Recognition of a ParB/Sulfiredoxin domain-containing protein by a minibinder

An arginine in a loop rich in histidines and basic side chains marked this site on a ParB/Sulfiredoxin domain-containing protein from unclassified Candidatus Saccharibacteria. A 77-residue minibinder faced it, mainly through its second helix. All structures and changes in binding came from computation, and none from experiment.

Target sequence: MKVDFSEVKKVFLTDHDINHGSNKYAMKCLIDANEQCNGRWIRRELNSIEVQRIVLPNHRSHNRKISNLPLVPETGLTVEDTLKRLNLLADYATKNPCCWNIIQRSRTSKSPVFLITQPLERNRDHSKLANFTGHRLYHLDGLHRLVAWGLNGRYVDRKYEPITAFIVGR

Starting binder: MLTEKQVKDIKAIIEDLDKDEDAAKKIQKALEETGAKGTKSGKEAYYANDGVAFGAWKTAADLESILEDDAKEKAAQ

This is the structural model for those sequences.
């Protein structure tokens, strides 16, 4: 369903306090994505396969000095790749408690995710992403929710609930 | 590829950014502990420092990525 950018912004601000710098950054990414894709937003529900294939940017630890255990250690990994990696790490919660806490608080969130159909240009988080045009979806906002839902088993058929996404491009 | 001087200069900038982040977070903590965050001016100061801390953190993270890429490129030579 086609939606105006004004609706996309309204939904984002419902769940994000814009007074925080991280949310200002996310809003800037939405504005840049809107401009790059000529305001061609849609709202739809994703299936579990589509969610798990979402391409992620590098995500460093919130405390760069104490932990070298980033949530997404390199740009271009998918949600599925990230979940597989986290399942192999015995001590992630201990080594990155700040990021782990955000993930735990996100487990029951119903908030939508925000995606783009091509890498965001002139954006350092996207700068190394391969331009796989077509059916690839790239993260703009929602990383901790995407990971939290996967760790909570939401993408298994028995527990799957549709995930609302706002997608810009094509 | 970066020169040794460019690498040294970038590392110095990262150190300065880390100090800026720490200073802003200390101000935020003081505003919370004293209750000043509950006033209009204290709330405004809190969010201003939130922005400073985030900007410093993000810029330092981006510079570290540049240094990591440079190191990978040099190792591949």

Each mutant was made from, and compared with, the best design so far, called the reference. All replacements were in the binder.

(1) D50T altered a helix 2 aspartate that lay against target H20 and hydrogen-bonded to it and to the backbone of target G21. Introduced into the reference, it produced a large predicted loss in binding. Threonine still touched H20 but made neither hydrogen bond, and binder Y47 lost its bond to target D17. A small hydroxyl apparently could not stand in for the carboxylate.

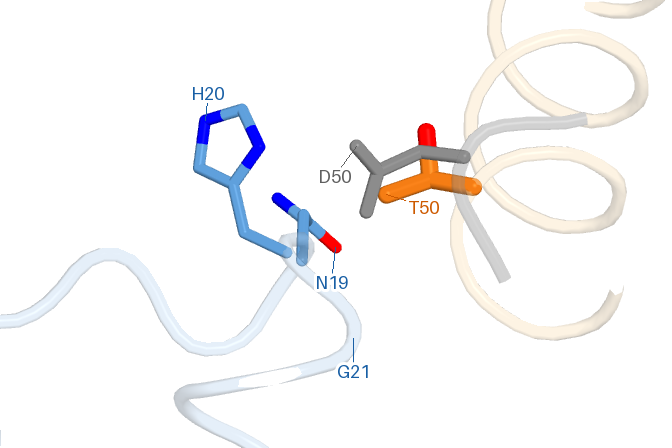
D50T beside target N19, H20 and G21, with the old side chain gray, the new one orange and target residues blue. Here and below, any dashes link polar atoms that lie close in one sampled model; the discussion ignores those that don't recur across predictions.

(2) D50L/K58R/D62F changed the same aspartate, a lysine that touched target Y25 and paired with target D125, and an aspartate that rested on target R124 close to D125. This mutant probably bound far less strongly, according to the prediction. It could not be placed reliably on the target. Leucine cannot form the hydrogen bonds of D50, which may have mattered, but the three effects were inseparable.

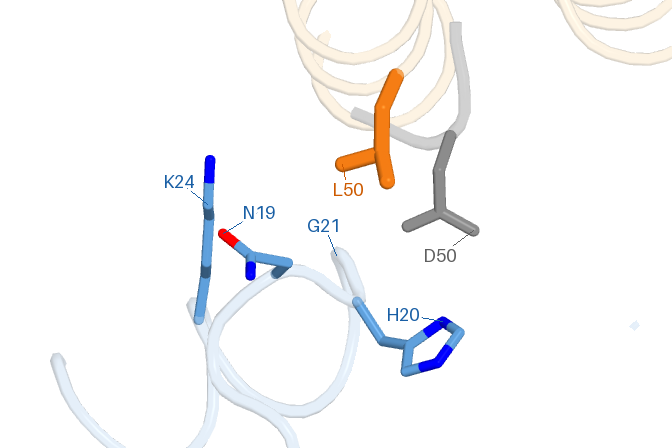
D50L with target N19, H20, G21 and K24.

(3) G51N added a side chain in helix 2 where glycine had made no lasting contact with the target. I would call it a winner for predicted binding, and it became the reference. Asparagine hydrogen-bonded to the target's N19 backbone and to its K24, against which it also lay, while binder Y47 gained contact with target H20. An amide, both donor and acceptor, seemed well suited to this unused polar spot.

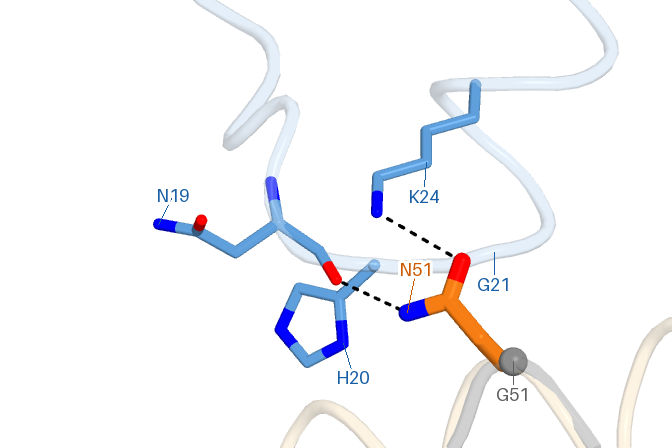
G51N with target N19, H20, G21 and K24.

(4) D22S removed a helix 1 carboxylate that formed a salt bridge with target K65. The modelled mutant seemed to bind about as strongly as the reference, which was retained. Serine made no persistent contact, suggesting that the ion pair had contributed little.

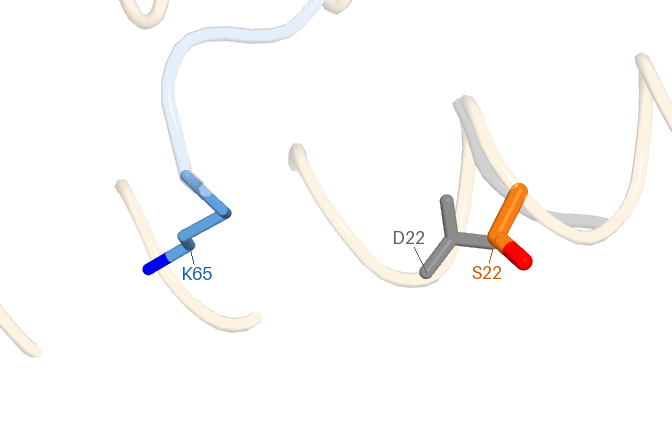
D22S near target K65.

(5) D22V exchanged the same partner of target K65 for a nonpolar residue. In the reference background it produced no net change in predicted binding and was not kept. Valine likewise failed to engage the target. The salt bridge was probably dispensable, as is common when water competes for both charges.

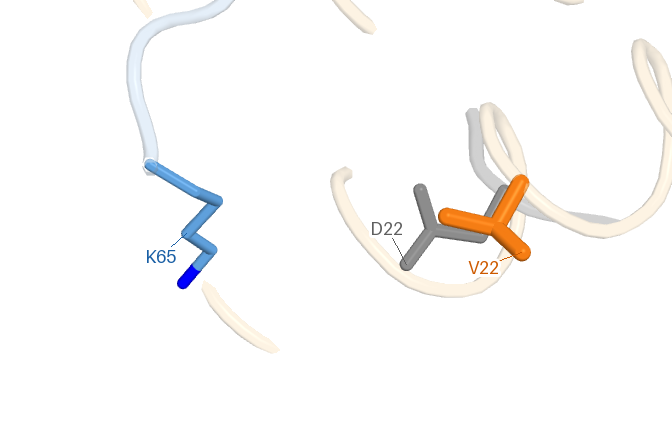
D22V near target K65.

(6) Y47E/N51D/S65D placed three carboxylates in helix 2. Y47 had hydrogen-bonded to target D17 and touched N19 and H20, N51 had engaged target N19 and K24, and S65 had only grazed target R60 and R124. By prediction, the mutant probably bound much less strongly. D51 paired with target K24, and D65 with target R60 while hydrogen-bonding to N58. However, E47 sat near the like charge of target D17, N51's bond to N19 was gone, and binder D50 lost its hold on target H20. Crowding acids near D17 may have outweighed the new ion pairs, though no single replacement could be blamed.

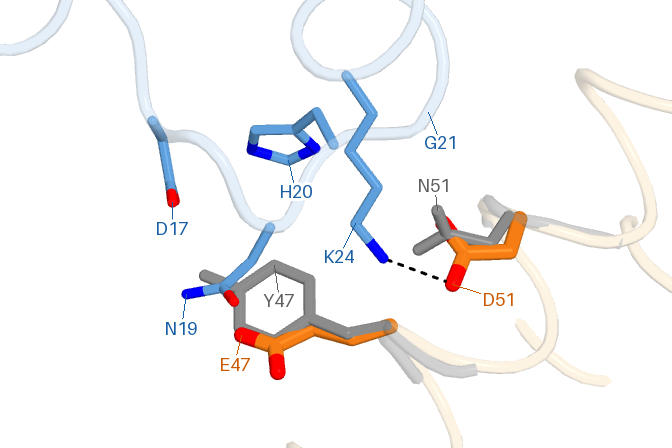
N51D and Y47E with target D17, N19, H20, G21 and K24.

(7) E68D shortened a helix 2 side chain that formed a salt bridge with target R60. I would call it neutral for computed binding, and the reference stood. Aspartate kept the bridge, so either chain length appeared sufficient to reach the flexible arginine.

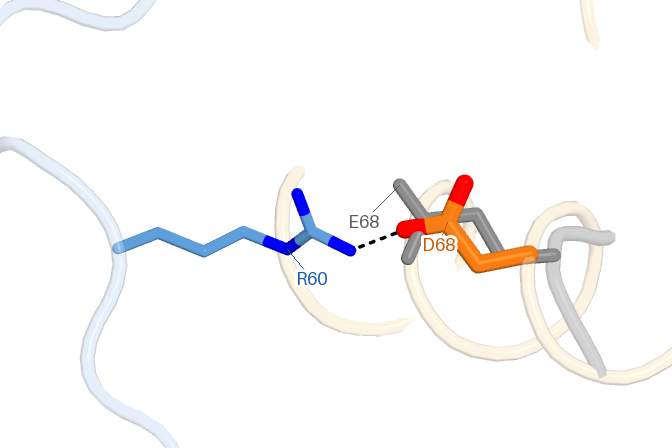
E68D with target R60.

(8) D18E lengthened the helix 1 acid paired with target R64. This mutant seemed, in the model, to match the reference in binding strength and was not adopted. Glutamate preserved the pair and lay along R64. Elsewhere, binder W57 traded contact with target R64 for H59, and binder D62 took over from D69 in pairing with target R124. These exchanges may have balanced out.

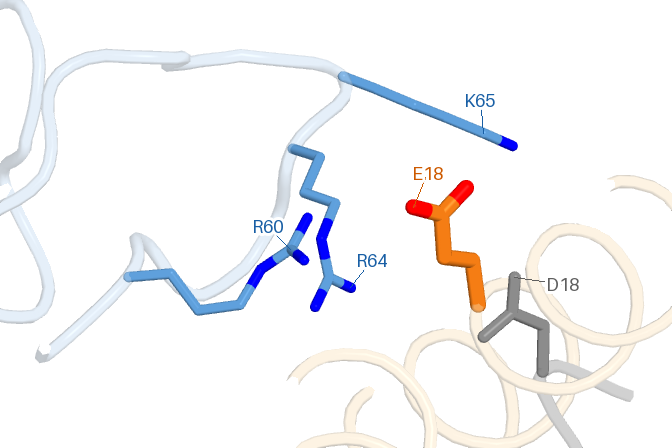
D18E with target R60, R64 and K65.

(9) Y47Q/D62E/D69Q altered the tyrosine at target D17, N19 and H20, the aspartate beside target R124 and D125, and an aspartate paired with target R124 and K128. Together they produced a large loss in predicted binding relative to the reference. No dependable bound arrangement emerged. Losing the aromatic ring or the charge of D69 could have contributed, but neither was isolated here.

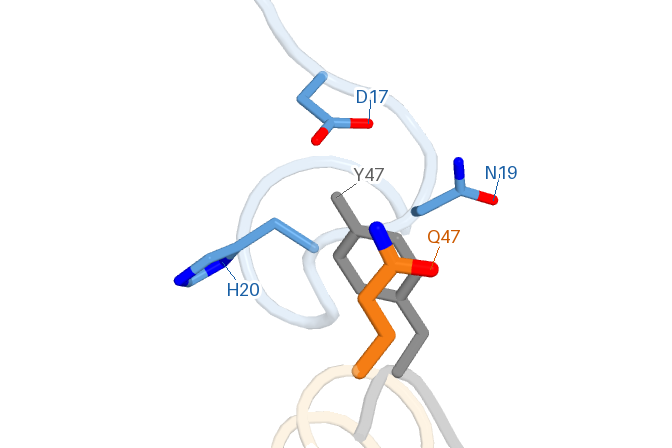
Y47Q with target D17, N19 and H20.

(10) I66D put a charge in place of a helix 2 isoleucine that merely brushed target R124. The mutant was expected to bind far less strongly, and its position on the target was uncertain. So slight a contact did not explain the result. Isoleucine may have supported the binder's own fold, and aspartate is also a poor helix former.

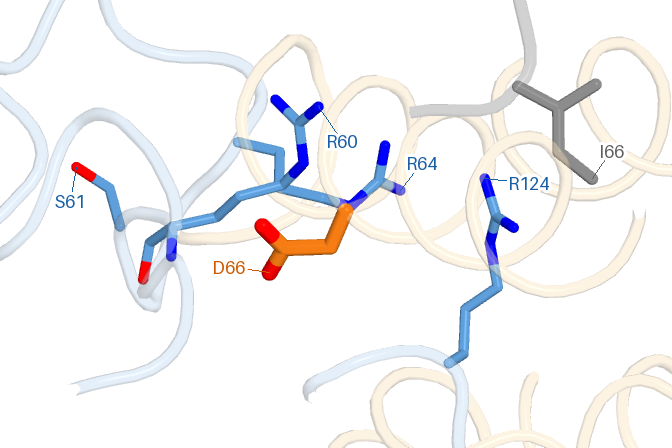
I66D laid onto the earlier design's pose, with target R60, S61, R64 and R124.

(11) D50S returned to the aspartate that held target H20 and the G21 backbone. I would call it a heavy loser for predicted binding. Serine kept a hydrogen bond to H20 but not to G21, and binder N51 switched its bonds from target N19 and K24 to the G21 backbone. As with threonine, a hydroxyl seemed unable to sustain the network around the carboxylate.

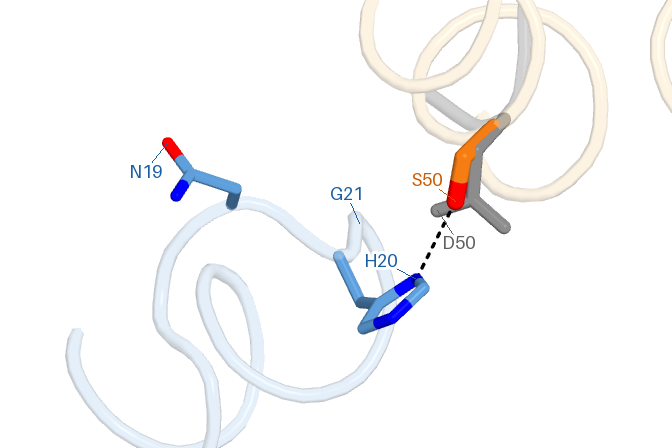
D50S with target N19, H20 and G21.

(12) D22S/A61S/S65D removed the salt bridge to target K65 and changed two small helix 2 residues, A61 lightly touching target R60 and R64, and S65 lightly touching target R60 and R124. The modelled mutant seemed to bind more strongly than the reference and succeeded it, with all three replacements carried forward. S22 made no lasting contact. Binder S61 lay against target R60 with a backbone hydrogen bond, D65 paired with R60 and hydrogen-bonded to target N58, and binder E64 also engaged R60. Since D22S alone had been neutral, the gain probably arose around this arginine, although it could not be divided between A61S and S65D.

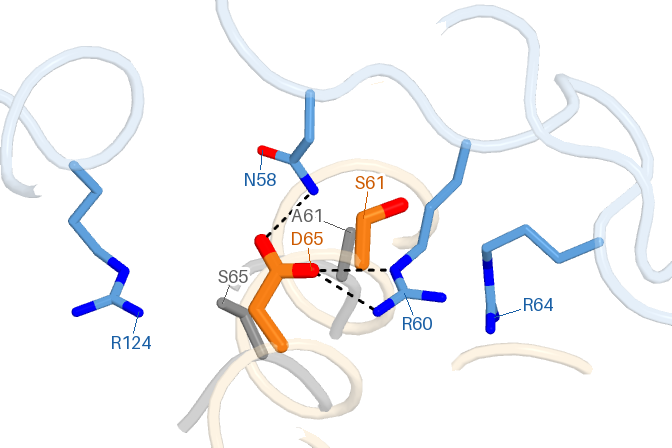
S65D and A61S with target N58, R60, R64 and R124.

(13) Y46W enlarged a helix 2 ring that scarcely reached target H20. Introduced into the new reference, it produced no net change in computed binding and was set aside. Tryptophan did lie against H20, while binder S61 lost its packing with target R60. More aromatic surface here apparently offered little.

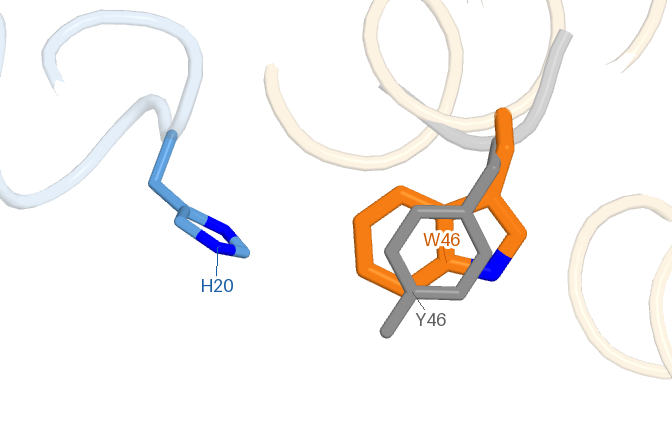
Y46W with target H20.

(14) E64L removed the charge from a helix 2 residue that lay along target R60 and R64 and formed salt bridges with both. The prediction was that this mutant probably bound more strongly, and it became the reference. Leucine stayed against both arginines, while binder E21 gained a hydrogen bond to target H62 and binder W57 one to the target's R60 backbone. Arginine has a hydrocarbon stem, which leucine could plausibly cover without the cost of stripping water from a carboxylate. Binder D18, D65 and E68 remained to meet the charges.

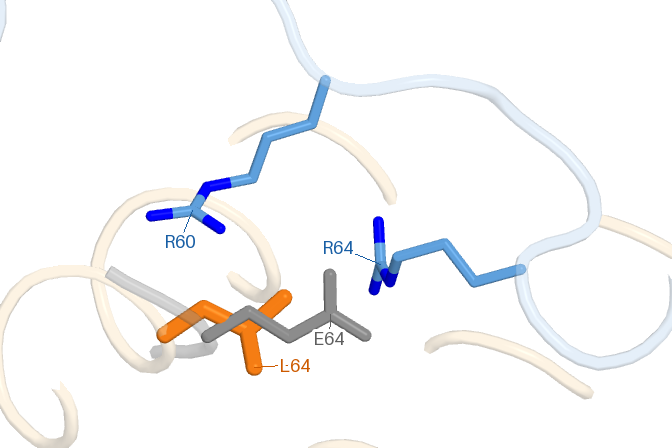
E64L with target R60 and R64.

(15) D65Y replaced the aspartate that hydrogen-bonded to target N58 and paired with target R60. I would call it a loser for predicted binding, and aspartate stayed. Tyrosine leaned on target K128 instead, and the backbone bond from binder S61 to target R60 disappeared. The ring's new contact apparently did not repay the lost polar interactions.

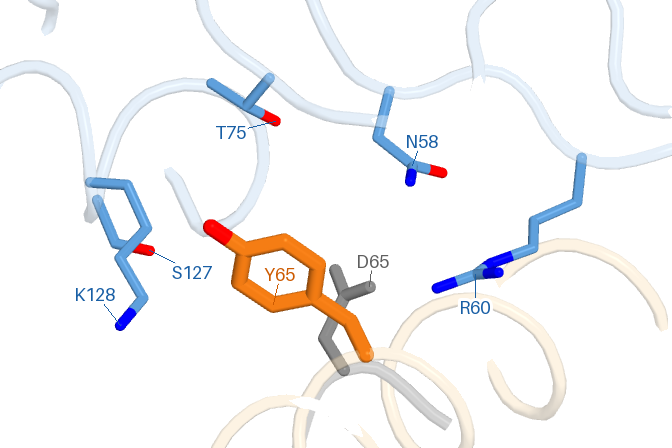
D65Y with target N58, R60, T75, S127 and K128.

(16) Y47S removed the ring that covered target D17, N19 and H20 and hydrogen-bonded to D17. In the model, the mutant seemed to bind less strongly than the reference and was dropped. Serine made only a hydrogen bond to the target's N19 backbone. Tyrosine's breadth and reach probably both mattered, consistent with the combined mutants that lacked it.

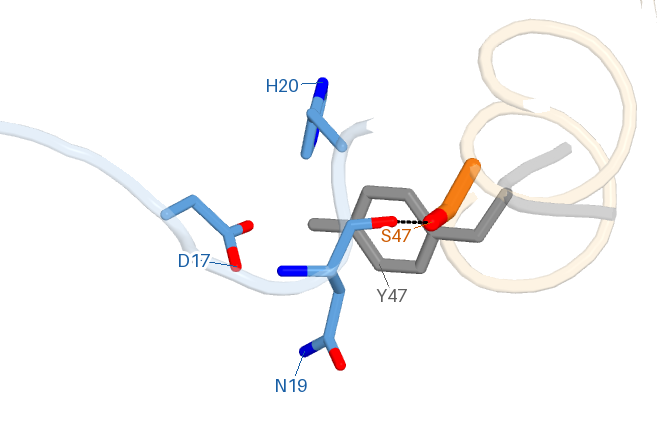
Y47S with target D17, N19 and H20.

(17) K25R changed a helix 1 lysine that rested on target H62 and hydrogen-bonded to it. Placed in the reference, it produced no net change in predicted binding, and lysine was retained. Arginine made no consistent contact, suggesting that the interaction was of minor value.

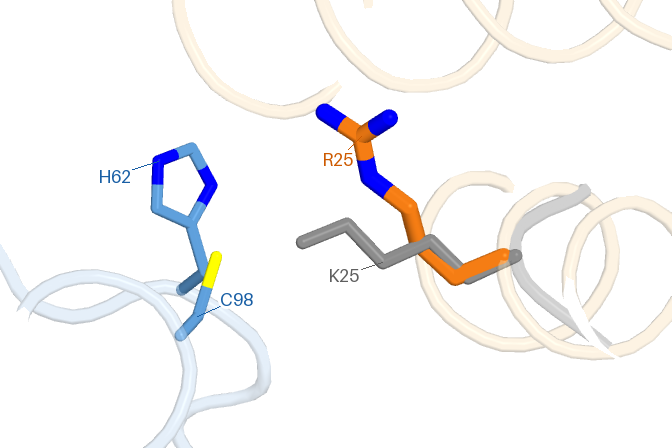
K25R near target H62 and C98.

The best design was mutant 14, carrying D22S/G51N/A61S/E64L/S65D. It was predicted to bind far better than the starting design, with a confidently modelled interface.

Final binder: MLTEKQVKDIKAIIEDLDKDESAAKKIQKALEETGAKGTKSGKEAYYANDNVAFGAWKTASDLLDILEDDAKEKAAQ

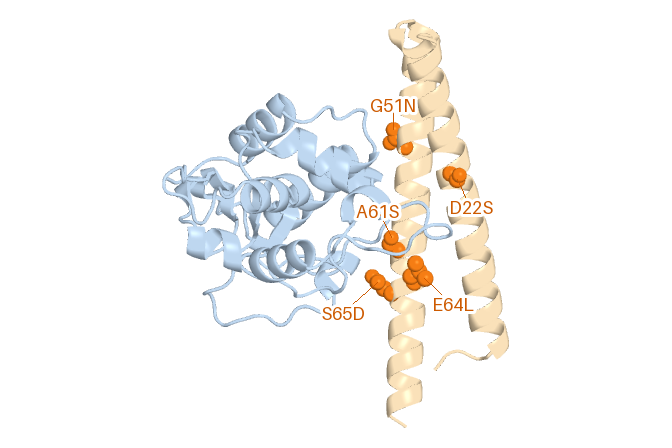
The final complex, with the target pale blue, the binder pale orange and side chains differing from the start as orange spheres.

The predictions favored a precise polar fit along target D17 to K24, with tyrosine at binder position 47, aspartate at 50 and asparagine at 51. Around target R60 and R64 they favored leucine at binder position 64 against the arginines, and aspartate at 65, which arrived together with serine at 61. Either acid served at binder positions 18 and 68, whereas 22, 25 and 46 tolerated the replacements tried.

Binder F54 covered target G21, S22 and Y25, and binder W57 lay against target H59 and H62, but neither was varied. Binder K58, D62 and D69 paired with target D125, R124 and K128, respectively, and were changed only in combinations, so their individual worth remained unknown. The predictions argued against giving up the binder's D50 carboxylate or Y47 ring, adding acids near target D17, placing tyrosine at binder position 65, or exchanging binder I66 for aspartate.